# Mutating a minibinder against the ribonuclease VapC

The target is the ribonuclease VapC from Acidobacteriota.

Target sequence: MGRTQVILVDTHVVVWLALDQTHLSKNARAAIDDARQNGDGLAISDITLLELATLSSKGRIRLDISLESFLREVEARFIILPISGRACVRALGLPATYPKDPADRIIGATALVEGLSLLTADRGIRRSRALHTIW

Starting minibinder: QAEARLSLETLREAFPFPDFALAGGRGSARILETAFRNIARYLRRSDSPAAAALLREVERYRRAFLRTGDPDLFRPARDLFYRYFRAEQ

The predicted pose of the binder on its target:
């Protein structure tokens, strides 16, 4: 009877879900399957859309469809959490051990203000212990 | 990271269904409202009469949700959208 809820998914996890699920840990796969089976869901931050666009523009992922079409398909499949003022304020309070990258800070802060676990492989985020992470 | 090719087919295989399950009473009001808006946004991008009709129904449920705060109002909107989404794939 554990608490199940929407899981916030980090950008690299979206990429791995789309391209190569062998990169997902056993725990990450189980958490996604549980969220889907229990009728919860998966969310991403608005900032993840920008990160996906950036990866495409830098050739880190290659698309067979337009970038706009790709992002539209992502938007159809995830709960898209907007960047909020609360999250921006919370991002300032993250501990010094939390990664400095603005996207990581917005994602972590969004998870905190919404009370969500973050699915992430990022060791810096996980080691910071700033929030509940799954990996 | 290695360059990887993402086609519409591989995207549909990885994400065959919207992850808007949000069983009644489980999501926060803010998350549910966001999910309503996500569905509406998707439907507005289509010019089909089916999407337009569905958008009107979804907006009716969303307005009732905003008035009452009743999380159970999301499920009928979601189920309508799932049926539409499945038919369009």
């Amino acid at each position: 009877m554990g608490r199940t809820q929407v899981i916030l998914v980090d950008t690299h996890v979206v990429v791995w879900l789309a391209l190569d699920q062998t990169h997902l840990s056993k725990n990450a796969r189980a958490a996604i399957d549980d969220a889907r089976q229990n009728g919860d869901g998966l969310a991403i931050s608005d900032i993840t859309l920008l990160e996906l666009a950036t990866l495409s523009s830098k050739g880190r992922i290659r698309l067979d469809i337009s970038l706009e079409s790709f992002l539209r398909e992502v938007e159809a499949r995830f709960i898209i959490l907007p960047i909020s003022g609360r999250a921006c304020v919370r991002a300032l309070g993250l501990p010094a051990t939390y990664p400095k990258d603005p996207a990581d800070r917005i994602i972590g802060a969004t998870a905190l203000v919404e009370g969500l676990s973050l699915l992430t492989a990022d060791r810096g985020i996980r080691r910071s212990r700033a929030l509940h992470t799954i990996w | 990271q290695a360059e990887a090719r993402l086609s519409l087919e591989t995207l549909r295989e990885a994400f065959p269904f919207p992850d808007f399950a949000l069983a009644g009473g489980r999501g926060s009001a803010r998350i549910l409202e966001t999910a309503f808006r996500n569905i509406a946004r998707y439907l507005r991008r289509s010019d089909s009469p089916a999407a337009a009709a569905l958008l009107r129904e979804v907006e009716r449920y969303r307005r009732a949700f905003l008035r009452t705060g009743d999380p159970d109002l999301f499920r009928p909107a979601r189920d309508l959208f799932y049926r539409y989404f499945r038919a369009e794939q």

All structures and outcomes here are computed predictions, and none has been tested by experiment.

## The binder's central loop

The first round makes F17D, replacing a loop phenylalanine that only grazes target R77. The design ranks far better, and the mutation is kept. D17 has no steady target contact, although binder Y42 and S46 now reach target R72, and binder F85 meets target A76. Removing a poorly buried hydrophobic ring may help the loop settle, but the contacts do not establish the cause.

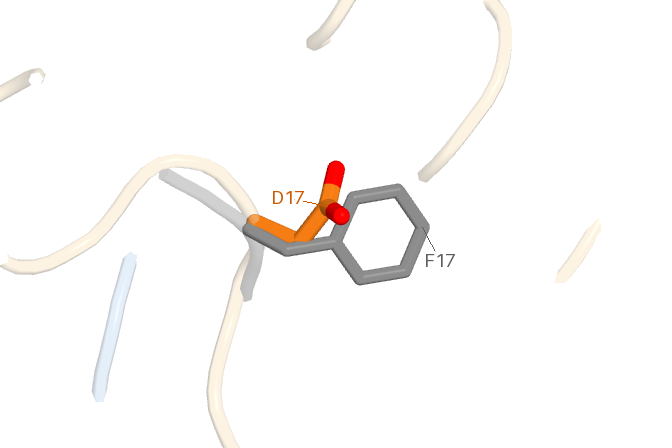
F17D, with the old side chain in gray and the new one in orange; target residues, blue in the close-ups, are too distant to appear here. Each close-up shows one of several predicted models, with close polar atoms joined by dashes; the text follows the consensus of the predictions, so the two can differ.

Next comes D19K. Binder D19 lies against target R36 and L42, forms a salt bridge with R36, and makes backbone hydrogen bonds to L42 and R77. The mutation is predicted to weaken binding and is dropped. K19 keeps none of those bonds, probably because a positive side chain is a poor partner for an arginine.

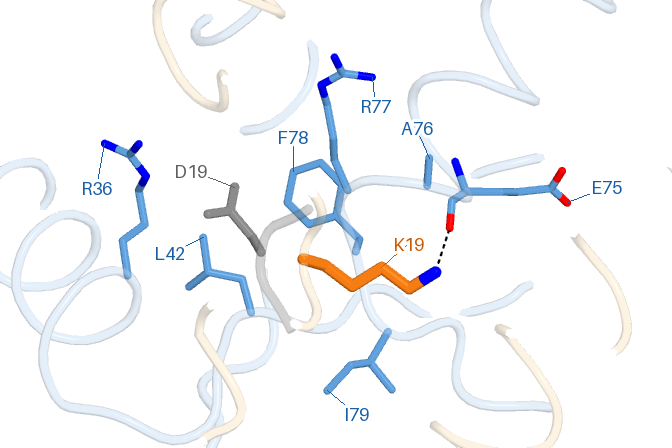
D19K beside target R36, L42 and R77.

F20L alters the neighboring loop residue, whose ring rests on target R77, F78 and I79. This design ranks worse and is set aside. Leucine retains only I79, and binder A21 loses its backbone bond to target D40. The smaller side chain seems unable to span the patch that the ring covers.

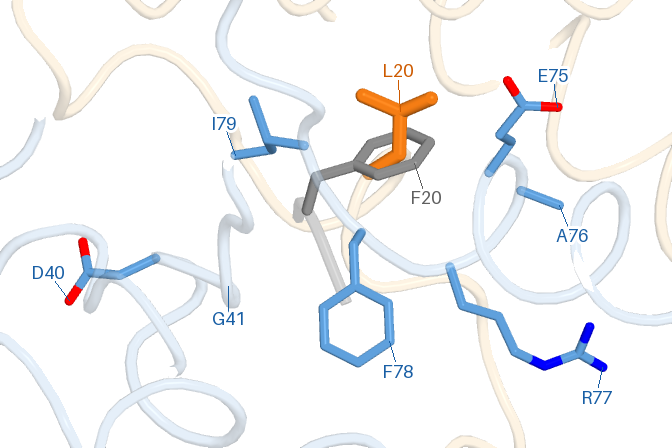
F20L near target R77, F78 and I79.

Round 4 pairs L8N with P18W. Binder L8, in the first helix, packs against target I65 and E73 and bonds to D64 through its backbone, while P18 skims target A76 and R77. The pair is expected to reduce affinity sharply, so neither stays. N8 makes only faint contact, and binder D19 loses its packing and its backbone bond to target R77. Lost hydrophobic contact and a disturbed loop could both contribute.

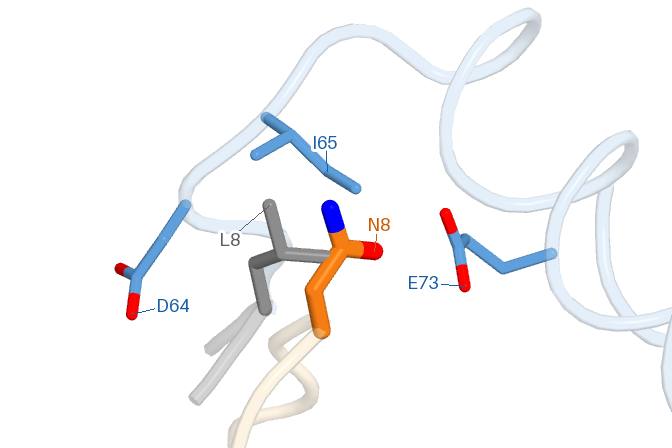
L8N beside target D64, I65 and E73.

F20L returns, removing the ring from target R77, F78 and I79, together with A52R at a third-helix position with no steady target contact. The result ranks far worse and is discarded. L20 again holds only I79, and R52 finds no partner. Since F20L alone costs less, A52R appears to add a penalty, for reasons the contacts leave unclear.

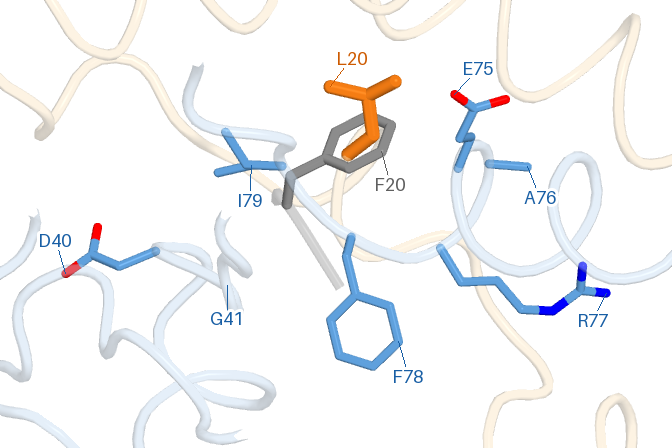
F20L, from the pairing with A52R, near target R77, F78 and I79.

## The N-terminal segment and the loop beyond it

Round 6 combines E3N and R12P. Binder E3 forms a salt bridge with target R62, and R12, in the first helix, sits near the like-charged target R77. Together they are expected to hurt badly and are not kept. The salt bridge disappears, and P12 hardly reaches the target. Proline lacks the backbone NH that a helix relies on, so distortion is plausible, though the lost charge pair may also matter.

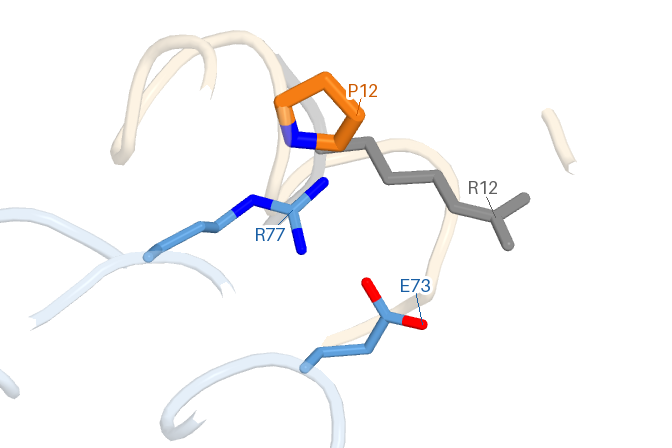
R12P near target E73 and R77.

E3Y and F15M follow, changing the partner of target R62 and a loop ring that contacts target L17, A18, R77 and F78. The ranking is essentially unchanged, and the best design so far stands. Y3 hydrogen-bonds to R62, while M15 lies against target L42, R77 and F78 and keeps the backbone bond to R77. Each may be an adequate substitute, or a gain may offset a loss.

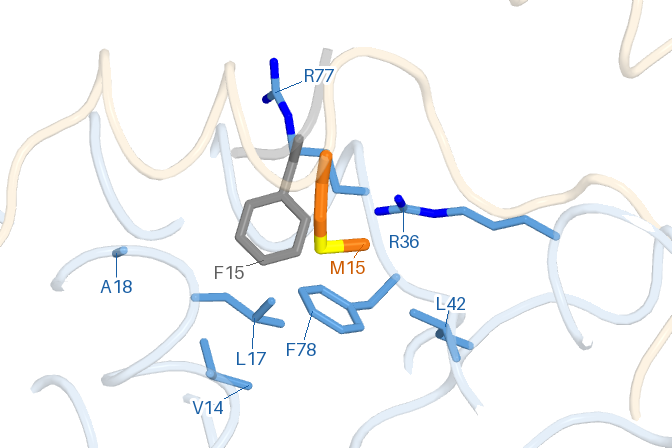
F15M among target L17, A18, L42, R77 and F78.

The next round makes G24S, at a loop position without steady target contact, and T34P, where the second helix meets target L81. This combination ranks far worse and is abandoned. The complex can no longer be modelled with confidence. Proline may break the helix, or the loop may need a backbone shape that favors glycine.

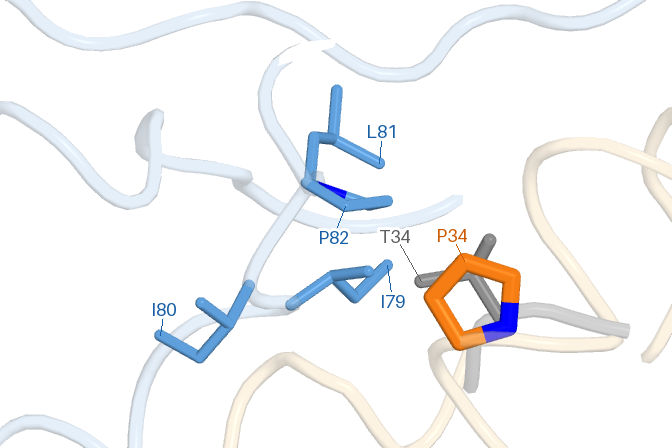
T34P near target I79, I80, L81 and P82.

P18G, on its own, replaces the loop proline that brushes target A76 and R77. Predicted binding weakens greatly, and the proline stays. No reliable placement of the binder emerges. Because P18 touches so little, its value probably lies in its rigid ring, which may hold binder D19 and F20 in position.

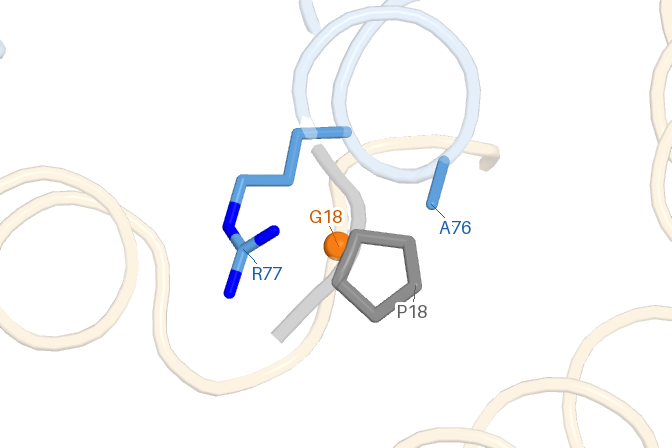
P18G near target A76 and R77.

Round 10 introduces A4R and L11W. Binder A4 touches target L19 and makes backbone bonds to R60 and R62, while L11, in the first helix, rests on target F70 and E73. The pair is expected to enhance affinity, and both mutations are carried forward. W11 extends to target V14, A18, V74 and R77 while keeping the old contacts, and R4 hydrogen-bonds to the backbone of target L19. Fuller packing of this largely hydrophobic hollow is an appealing explanation, but neither mutation is tested alone.

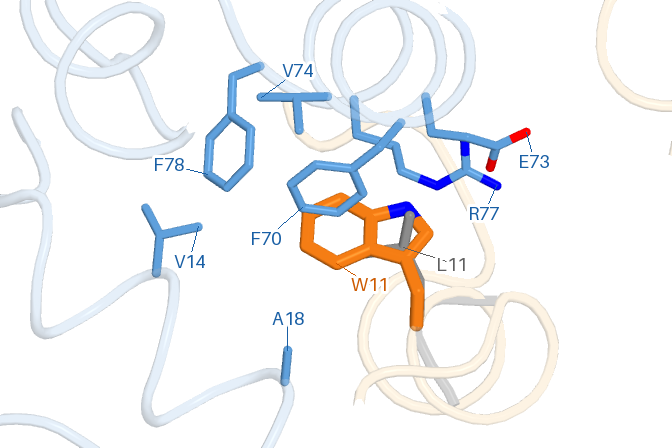
L11W among target V14, A18, F70, E73, V74 and R77.

## The helices and the edges of the interface

P18K now comes with I31M. Binder P18 skims target A76 and R77, and I31, in the second helix, lies loosely near target V6, I79, L81, E114 and L116. The design ranks far worse, and both are dropped. M31 packs more closely on I79, L81 and L116, but K18 has no steady contact, and binder D19 loses its backbone bonds to target L42 and R77. As with P18G, losing the proline is the likely problem.

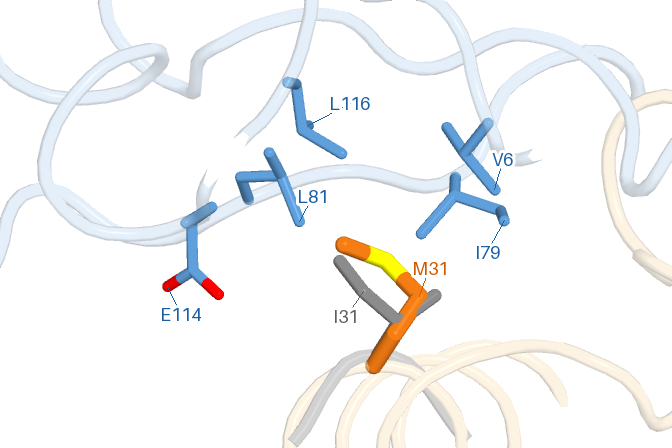
I31M beside target V6, I79, L81, E114 and L116.

Round 12 makes R12D and P18E. Binder R12 now forms a salt bridge with target E73 while still lying near R77, and P18 has only its light contacts. The pair is predicted to weaken binding substantially and is not retained. D12 pairs with target R77 instead, E18 has no steady partner, and binder F15 loses its backbone bond to R77. Whatever the new salt bridge offers, it may be outweighed by a looser loop.

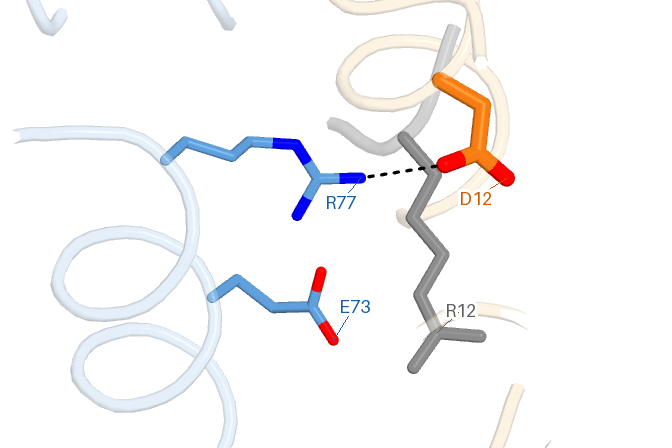
R12D near target E73 and R77.

L8E and F81P replace the binder leucine against target I65 and E73 and a fourth-helix phenylalanine against target A76. They are expected to hurt severely, so the best design so far is unchanged. The model yields no trustworthy binding arrangement. Glutamate could be repelled by target D64 and E73, and proline could disrupt the helix.

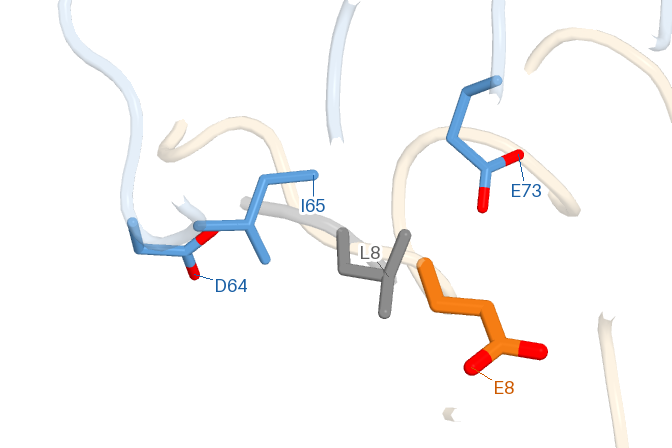
L8E beside target D64, I65 and E73.

Round 14 joins A23D with Y42M. Binder A23 touches target G39 and bonds to its backbone, and Y42, in the second helix, lies on target R72 and A76. This design ranks better and becomes the best design so far. D23 preserves the G39 contacts, M42 settles against target E75 and A76, and binder R41 gains a salt bridge with E75. Flexible methionine may let the helix sit more comfortably, though the credit cannot be divided between the mutations.

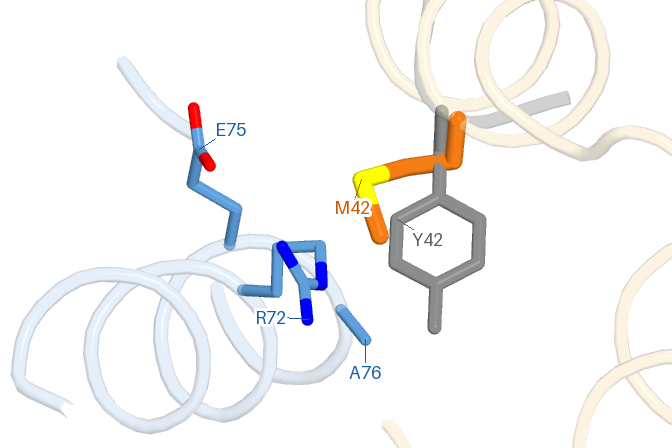
Y42M near target R72, E75 and A76.

P18Q and Q89D change the proline near target A76 and R77 and the binder's C-terminal glutamine, which hydrogen-bonds to R77. A large reduction in affinity is expected, and both are discarded. Neither new residue holds a steady contact, and binder D19 loses its grip on target L42. This again suggests that P18 shapes the loop, although the lost hydrogen bond may add to the cost.

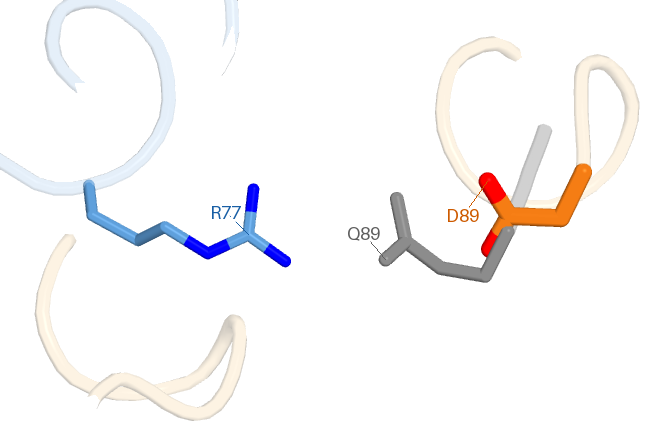
Q89D near target R77.

T10V and R12N both fall in the first helix, where T10 grazes target A18 and R12 pairs with target E73. The design ranks far worse, and neither mutation is adopted. V10 remains marginal, N12 hydrogen-bonds to target R77 in place of the E73 salt bridge, and binder W11 loses target V14. Valine and asparagine are both modest helix formers, so a shifted or less stable helix may be responsible.

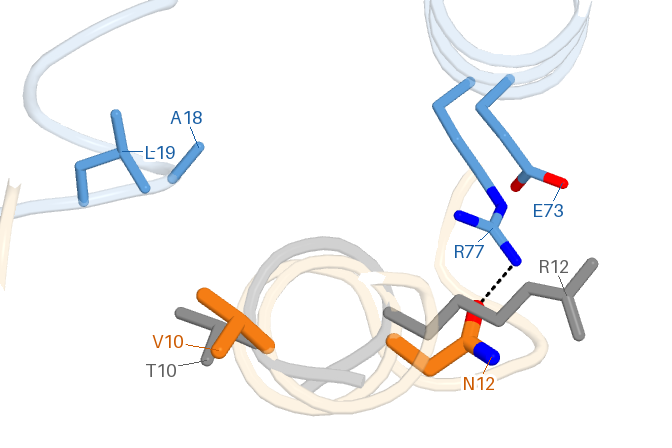
T10V and R12N near target A18, L19, E73 and R77.

## The interface as a whole

The best design overall carries A4R, L11W, F17D, A23D and Y42M. It ranks far better than the start, and its interface is predicted with confidence.

Final sequence: QAERRLSLETWREAFPDPDFALDGGRGSARILETAFRNIARMLRRSDSPAAAALLREVERYRRAFLRTGDPDLFRPARDLFYRYFRAEQ

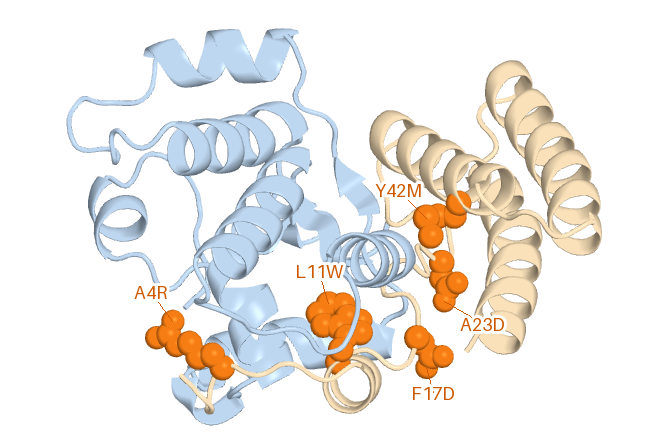
The final complex, with the target in pale blue, the binder in pale orange and the mutated side chains as orange spheres.

The predictions favor hydrophobic side chains along the target surface around A18, I65, F70 and F78. Binder L6, L8, W11 and F15 cover it, with room for tryptophan at position 11 and apparently for methionine at 15.

In the central loop, they favor a rigid proline at binder position 18, aspartate at 19 facing target R36, and an aromatic ring at 20 across target R77, F78 and I79. Backbone bonds from this loop to target G39, D40, L42 and R77 support the arrangement. Position 17 makes little contact and fares much better as aspartate than as phenylalanine.

At the edges, the best model pairs binder arginines with target acids: R12 with E73, R26 with D40, R30 with E114, and R41 and R45 with E75. Binder M42, F81 and F85 gather around target A76.

The predictions argue against replacing binder P18, putting lysine at 19 or shrinking F20 to leucine. Polar residues at position 8, replacements for R12 and prolines within helices also look unfavorable, though these are seen only alongside other mutations.